Interviewer: An arginine stands out in a loop near the end of our target, the BON domain of the uncharacterized Deinococcus radiodurans protein DR_0888. It belongs to the site facing our antibody Fv.

The target sequence is: DTSRIAKAVLSAIRGNGELANNPIDVLQSGNSVILRGAVDSDHELRLAEQLARGVQGVSGVDISGLRVAQ

The starting Fv is: VH: QVQLQQSGPRLVRPSQTLSLTCAISGDSVSNDYDYWSWIRQSPSRGLEWLGRTYFDDDDDDDYAVSVKSRITVNPDTSRNQFTLQLNSVTPEDTALYYCARTDRRLFGFGDAFDYWGQGTLVTVSS VL: QSALTQPASVSGSPGQSITISCTGTSSDRKKLFFISWYQQHPDKAPKVLLYEVSKRPSGVSSRFSGSKSGNTASLTISGLQAEDQADYHCSSVLNSRDWVFGGGTKLTVL

Structure prediction before any mutation:
Amino acid sequence: DTSRIAKAVLSAIRGNGELANNPIDVLQSGNSVILRGAVDSDHELRLAEQLARGVQGVSGVDISGLRVAQ
Amino acid sequence: QVQLQQSGPRLVRPSQTLSLTCAISGDSVSNDYDYWSWIRQSPSRGLEWLGRTYFDDDDDDDYAVSVKSRITVNPDTSRNQFTLQLNSVTPEDTALYYCARTDRRLFGFGDAFDYWGQGTLVTVSS
Amino acid sequence: QSALTQPASVSGSPGQSITISCTGTSSDRKKLFFISWYQQHPDKAPKVLLYEVSKRPSGVSSRFSGSKSGNTASLTISGLQAEDQADYHCSSVLNSRDWVFGGGTKLTVL
């Protein structure tokens, strides 16, 4: 399934209370994921990256598409 | 060239199920980078996004909170189409219904709807 | 009631520039990064004009431009033409699972 890892990452993000209300989307590129959207702080940015890296099968995380709304 | 062609009934009685079909040409309902949505329009509520299905036969669909207890959007890869079922309709569900596509690669996040069906005016009335 | 507020109507004369506003609530500025704009002529489906505030899809005239400031996004139509007479809708995401449209603005070209 070309989207299995992205779906698992999105589920992890949606299940996290600090991130669940942020507009975040996840795309898959091979075994890497691309995060796009917006978060409220640098903390949330790093948390999203950390959650994505923790999903089994993820080899890389691209957060360049995440914006911080400060 | 992508085209979305809608079909379905124009009159539905209260408490029944509204069912609409959107046939796709020039693209595939199963592409992993497309979202396929239903959107409706009424004078009192304007444009209202209802829900979407995406890229395979998985049940990972997203639905608007206002209708999520009553709605199902299903892809049909064998016919290259997707459907709307809206259960237990009331006159407040009277609207012009559209299907629409988002190509996630082209529009970034924010999900612009670049192709729309022709619209189906559905009246819910006794 | 929509979370995005648009004026009900605006008007202008051929050749002028006009601006249509789309105002969100002050409580969620993240939504304003993702404003899209649609043009809808009578009896037709909407057509996307702009996405992510100011990005223009291929085939859309450069007369259509977008911006945001504070909690308001704006669509500007320069060099107004008769065929610009239509309804205009803004939209954004509520979260990763849900979308919202503004109430729409009717543009009349005099």

How should I read the comparisons?

Designer: Every structure here, and every gain, loss or tie, is computed rather than measured. Each candidate is compared with the parent sequence, the best design so far. Antibody residues carry HC or LC for heavy or light chain, and unprefixed residues are the target's. Numbering runs sequentially along each chain.

Interviewer: Suppose someone swaps in HC D34L/D60E/G108V and LC F33E. Is that an upgrade?

Designer: No, the prediction is more of a wash, so the parent sequence stays. LC E33 trades the phenylalanine's packing against A38 and A69 for a salt bridge to that loop arginine, R67. HC V108 rests against R36, but HC E60 loses the aspartate's bridge to K7. HC position 34 makes no lasting contact either way. Gains and losses may cancel.

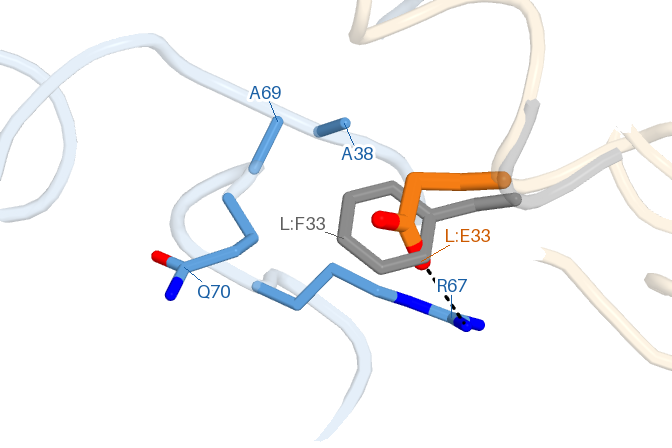
LC F33E beside A38, R67, A69 and Q70, with the old side chain gray, the new one orange and target residues blue. Each close-up shows one of several predicted models, with close polar atoms joined by dashes; the text counts only contacts that most of the models share.

Interviewer: What does LC S96W do to the strength of the complex?

Designer: It probably weakens it, as modelled, and is dropped. The serine in CDR-L3 hydrogen-bonds to R14 on the target's helix. Tryptophan instead lies against L10, R14 and I24, while HC R104 loses its hydrogen bond to the V26 backbone. The large ring may cost more in polar contacts than it returns in packing.

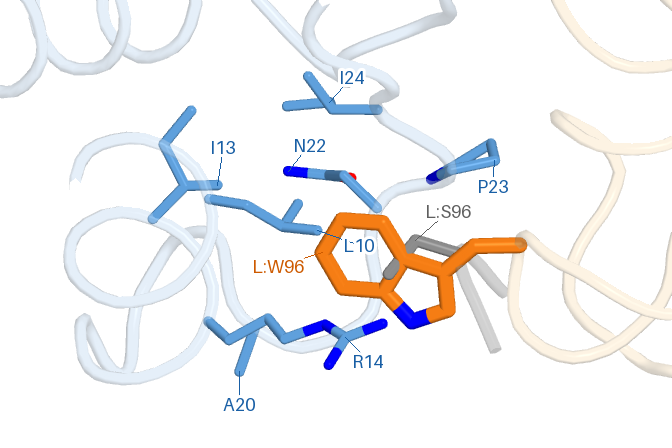
LC S96W with target residues including L10, R14 and I24.

Interviewer: With HC F109L and LC K31R/F33E/F34L, what outcome do you anticipate?

Designer: A predicted improvement, and this becomes the parent sequence. In CDR-L1, LC E33 makes a salt bridge and a backbone hydrogen bond to R67 while still touching A69. LC R31 reaches the N21 backbone, where lysine had no stable partner, and LC L34 adds P23 to the contacts with G37 and A38. In CDR-H3, HC L109 keeps P23, I24 and D25 but gives up G37. Smaller side chains may fit these target loops better than three rings, though the swaps share the credit.

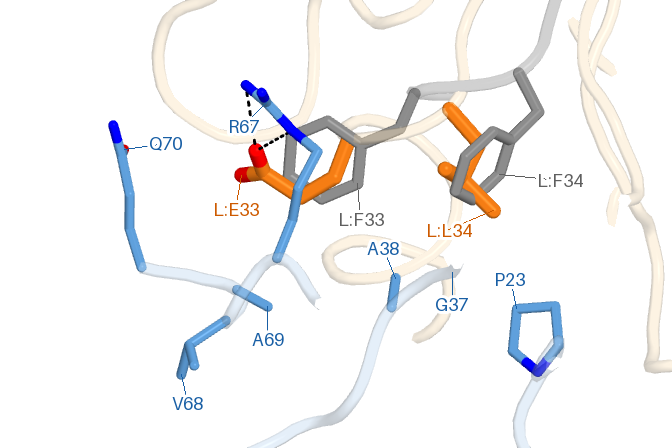
LC F33E/F34L with target residues including P23, G37, A38 and R67.

Interviewer: Does HC R104E with LC R31L/V93L/S96D weaken or strengthen the binder's grip?

Designer: It greatly weakens the predicted grip and is discarded. The antibody can no longer be placed reliably, so the new contacts are unknown. In the parent sequence, HC R104 pairs with D25, hydrogen-bonds to the V26 backbone and leans on L27. Glutamate there would face another acid, a plausible cause. But leucine also cannot make the LC R31 side chain's bond to N21, and no swap is isolated.

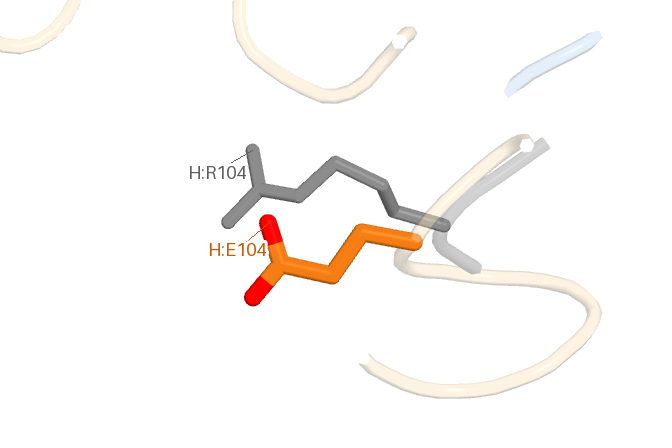
HC R104E, with the old binder laid onto the new pose and no target residue near enough to draw.

Interviewer: Does HC R105E undermine what the parent sequence already does well?

Designer: No, it keeps pace in the prediction, without being adopted. This CDR-H3 position hydrogen-bonds to R36 through its backbone both before and after, which may explain why reversing the charge matters so little.

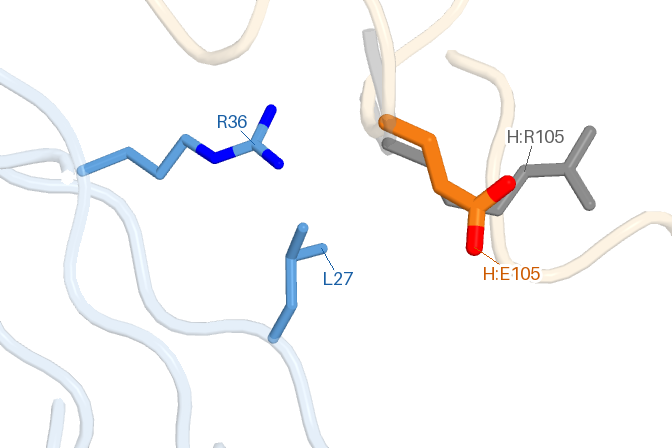
HC R105E beside L27 and R36.

Interviewer: Suppose the swaps are HC L109K and LC K30Y/E33V. An upgrade?

Designer: No, a computed tie, and none is kept. LC K30 pairs with D40 and touches the surrounding loops, whereas tyrosine finds no steady partner. However, LC R31 takes over the D40 bridge, perhaps compensating. LC V33 still touches R67 and A69 without the charge pair. HC K109 contacts D25 but sits near the like-charged R14.

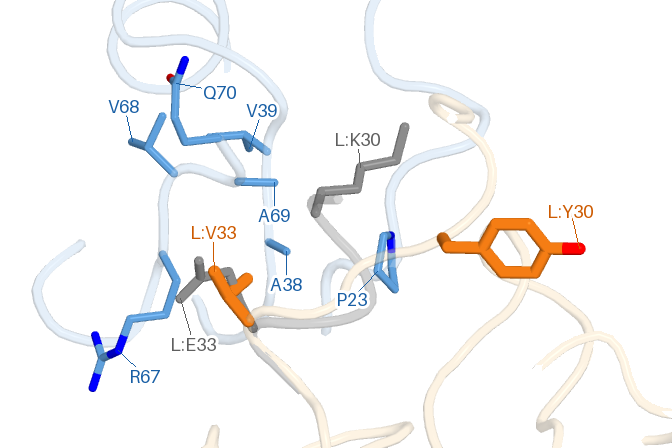
LC K30Y/E33V with target residues including P23, A38, V39, R67 and A69.

Interviewer: What does LC R29M do to the strength of the complex?

Designer: Nothing notable is predicted, so arginine stays. It only grazes A69 and Q70, and methionine only grazes A69, so little seems to be at stake at this edge of CDR-L1.

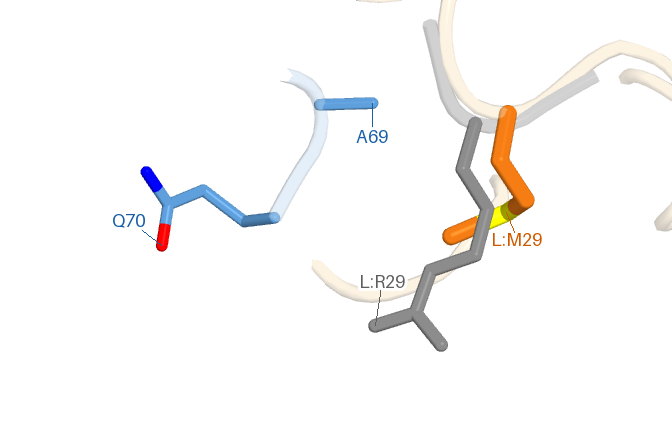
LC R29M beside A69 and Q70.

Interviewer: What would you anticipate from LC E33L?

Designer: Essentially no change in predicted binding, and glutamate stays. Leucine gives up the salt bridge and backbone hydrogen bond to R67 but remains against R67 and A69. Arginine's long stem offers a nonpolar surface, so the charge pair appears dispensable.

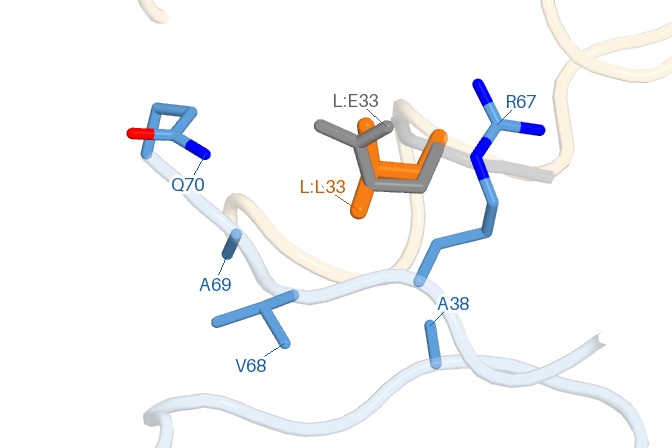
LC E33L with A38, R67, V68, A69 and Q70.

Interviewer: Does LC E33I weaken or strengthen the grip?

Designer: It weakens the modelled grip and is dropped. Isoleucine touches A38, R67 and A69 and loses the same polar bonds as leucine, so that loss alone cannot explain it. Here LC K30 also loses its packing with N22, P23 and V39. Isoleucine's particular shape may shift the loop.

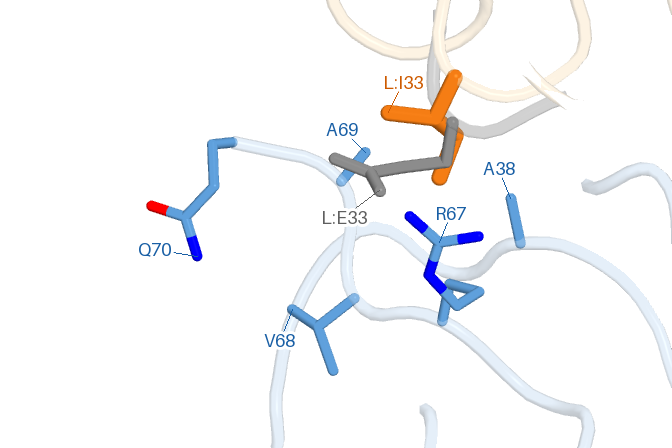
LC E33I with A38, R67, V68, A69 and Q70.

Interviewer: Does LC E33F undermine the parent sequence?

Designer: Yes, predicted binding falls, so glutamate remains. The restored ring covers R67, V68 and A69 without the polar bonds, and LC K30 again loses packing with N22 and P23. This reversal suggests that replacing that phenylalanine contributes to the earlier gain.

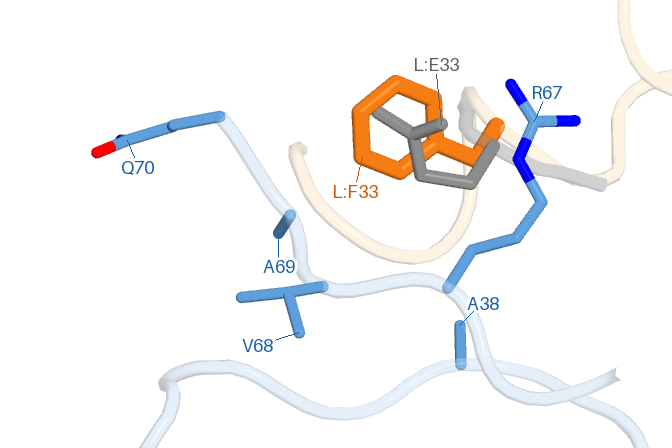
LC E33F with A38, R67, V68, A69 and Q70.

Interviewer: Suppose someone swaps in HC G108Y. Would that be an upgrade?

Designer: No, a predicted downgrade, and it is not kept. Glycine only brushes R36. Tyrosine presses against it, but HC R105 loses its backbone bond to R36, and light-chain packing with V39 and R67 slips. The ring may be too bulky for this part of CDR-H3.

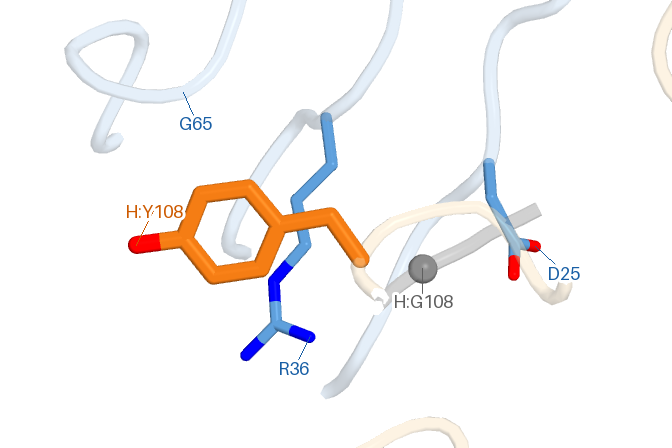
HC G108Y beside D25, R36 and G65.

Interviewer: What does HC D57S with LC E52D/V93L do to the complex?

Designer: Nothing notable to its computed strength, so the parent sequence holds. In CDR-L2, the shorter LC D52 bridges to R67 instead of R36, exchanging one arginine for another. LC L93 touches P23 as valine does, and HC S57 loses only a glancing contact with K7.

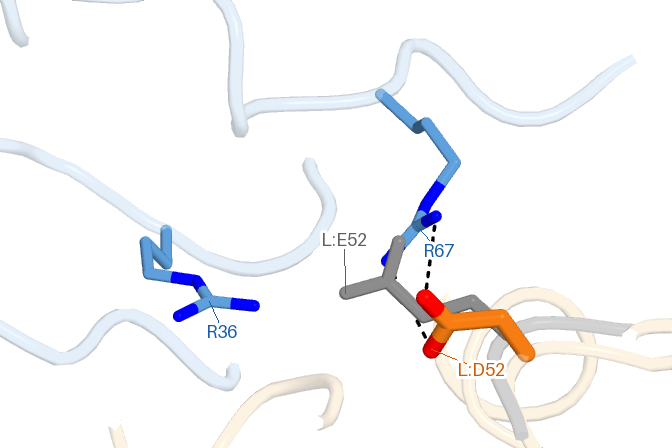
LC E52D beside R36 and R67.

Interviewer: What do you anticipate from HC D34L/R105E/D111F?

Designer: An improvement in predicted binding, giving a new parent sequence. HC D111 has no stable target contact, but phenylalanine there settles against D25, R36 and G37, while HC L109 lets go of P23 and I24. HC L34 stays off the target, and HC E105 keeps the backbone bond to R36. Burying the ring is the likeliest explanation, since HC R105E alone is neutral, but no candidate isolates it.

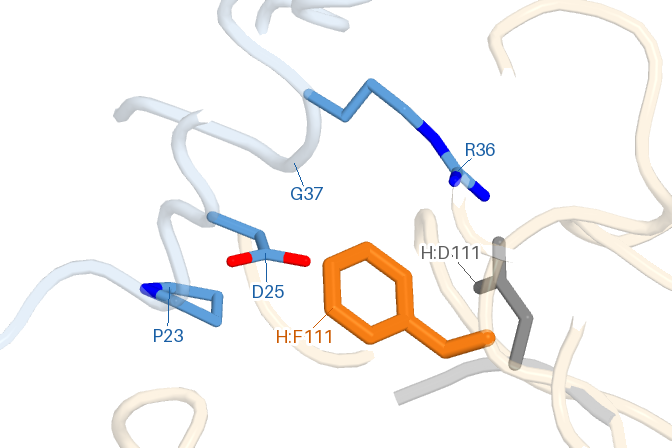
HC D111F beside P23, D25, R36 and G37.

Interviewer: Does HC G108V weaken or strengthen the grip?

Designer: Neither, the expected grip is essentially unchanged, and glycine stays. Neither residue holds a contact with the target here. HC E105 loses its backbone bond to R36 as HC L106 moves against that arginine. Valine may be small enough to fit where tyrosine is not, although their parent sequences differ.

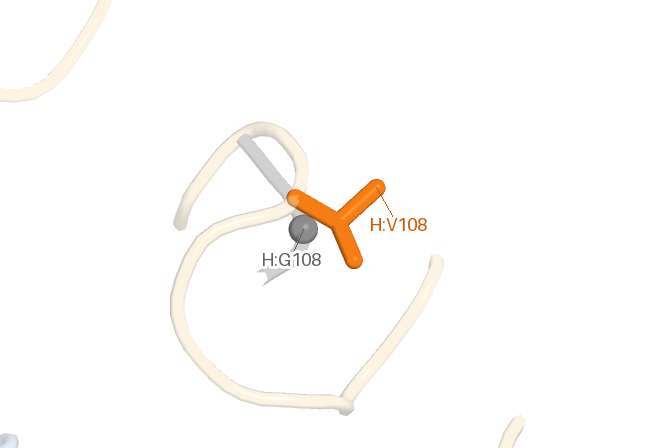
HC G108V, with no target residue near enough to draw.

Interviewer: Does LC V93P undermine what the parent sequence does well?

Designer: No, it builds on it slightly in the prediction and is carried forward. Both residues touch P23, so the direct contact does not explain the gain. Proline restricts the backbone and might steady CDR-L3. Elsewhere, HC F55 gains contacts with A6 and K7, while HC Y35 loses its hydrogen bond to D25.

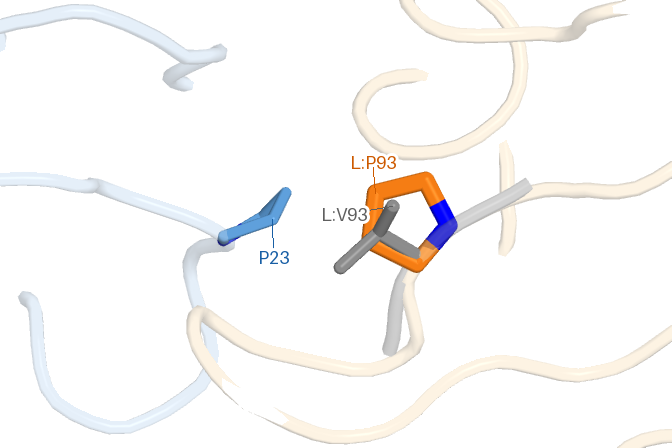
LC V93P beside P23.

Interviewer: Suppose HC D60E goes in alone. Is that an upgrade?

Designer: No, it is modelled as a wash, so aspartate stays. Neither acid has a steady target partner now. Nearby in CDR-H2, HC F55 releases A6 and K7 while HC Y54 picks up K7, which suggests a loop with several comparable arrangements.

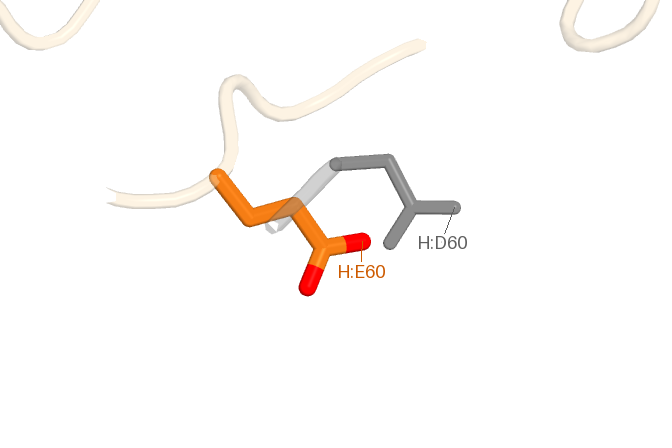
HC D60E, with no target residue near enough to draw.

Interviewer: What does HC L109E do to the strength of the complex?

Designer: Nothing notable is predicted, and leucine stays. In this parent sequence it only skims R36, and glutamate does the same without forming a salt bridge. Merely placing an acid near an arginine seems insufficient.

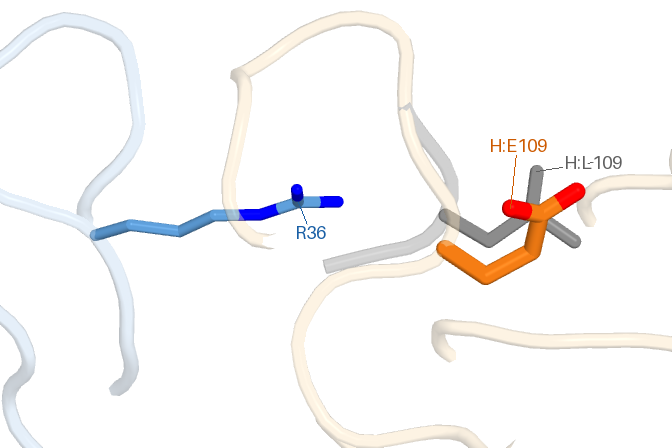
HC L109E beside R36.

Interviewer: Which design comes out best overall?

Designer: The one carrying HC D34L/R105E/F109L/D111F and LC K31R/F33E/F34L/V93P. Its predicted binding is far better than the starting design's, and its interface is modelled with confidence.

Its sequence is: VH: QVQLQQSGPRLVRPSQTLSLTCAISGDSVSNDYLYWSWIRQSPSRGLEWLGRTYFDDDDDDDYAVSVKSRITVNPDTSRNQFTLQLNSVTPEDTALYYCARTDRELFGLGFAFDYWGQGTLVTVSS VL: QSALTQPASVSGSPGQSITISCTGTSSDRKRLELISWYQQHPDKAPKVLLYEVSKRPSGVSSRFSGSKSGNTASLTISGLQAEDQADYHCSSPLNSRDWVFGGGTKLTVL

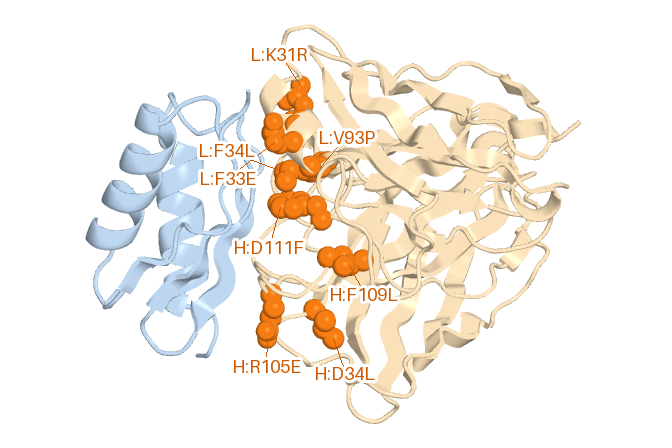
The whole final complex, with the target pale blue, the binder pale orange and side chains that differ from the start as orange spheres.

Interviewer: What does this target want from a binder?

Designer: The predictions favor a CDR-H3 with arginine at HC 104, facing D25, V26 and L27, and phenylalanine at HC 111, over P23, R36 and G37, though neither is tested alone. In CDR-L1, they favor a positive side chain reaching D40, supplied by LC K30, with leucine at LC 34 and glutamate or leucine at LC 33 against R67. An acid at LC 52 pairs with R36 or R67. Proline at LC 93 has a slight edge, and the small, polar LC S96 appears to suit R14.

They disfavor isoleucine or phenylalanine at LC 33, tyrosine at HC 108 and probably tryptophan at LC 96, each of which packs against the target while contacts elsewhere are lost. An acid at HC 104 is also suspect. Positions with little side-chain contact, such as HC 60 and HC 109 in the final design, tolerate the swaps tried but show no predicted gain from them.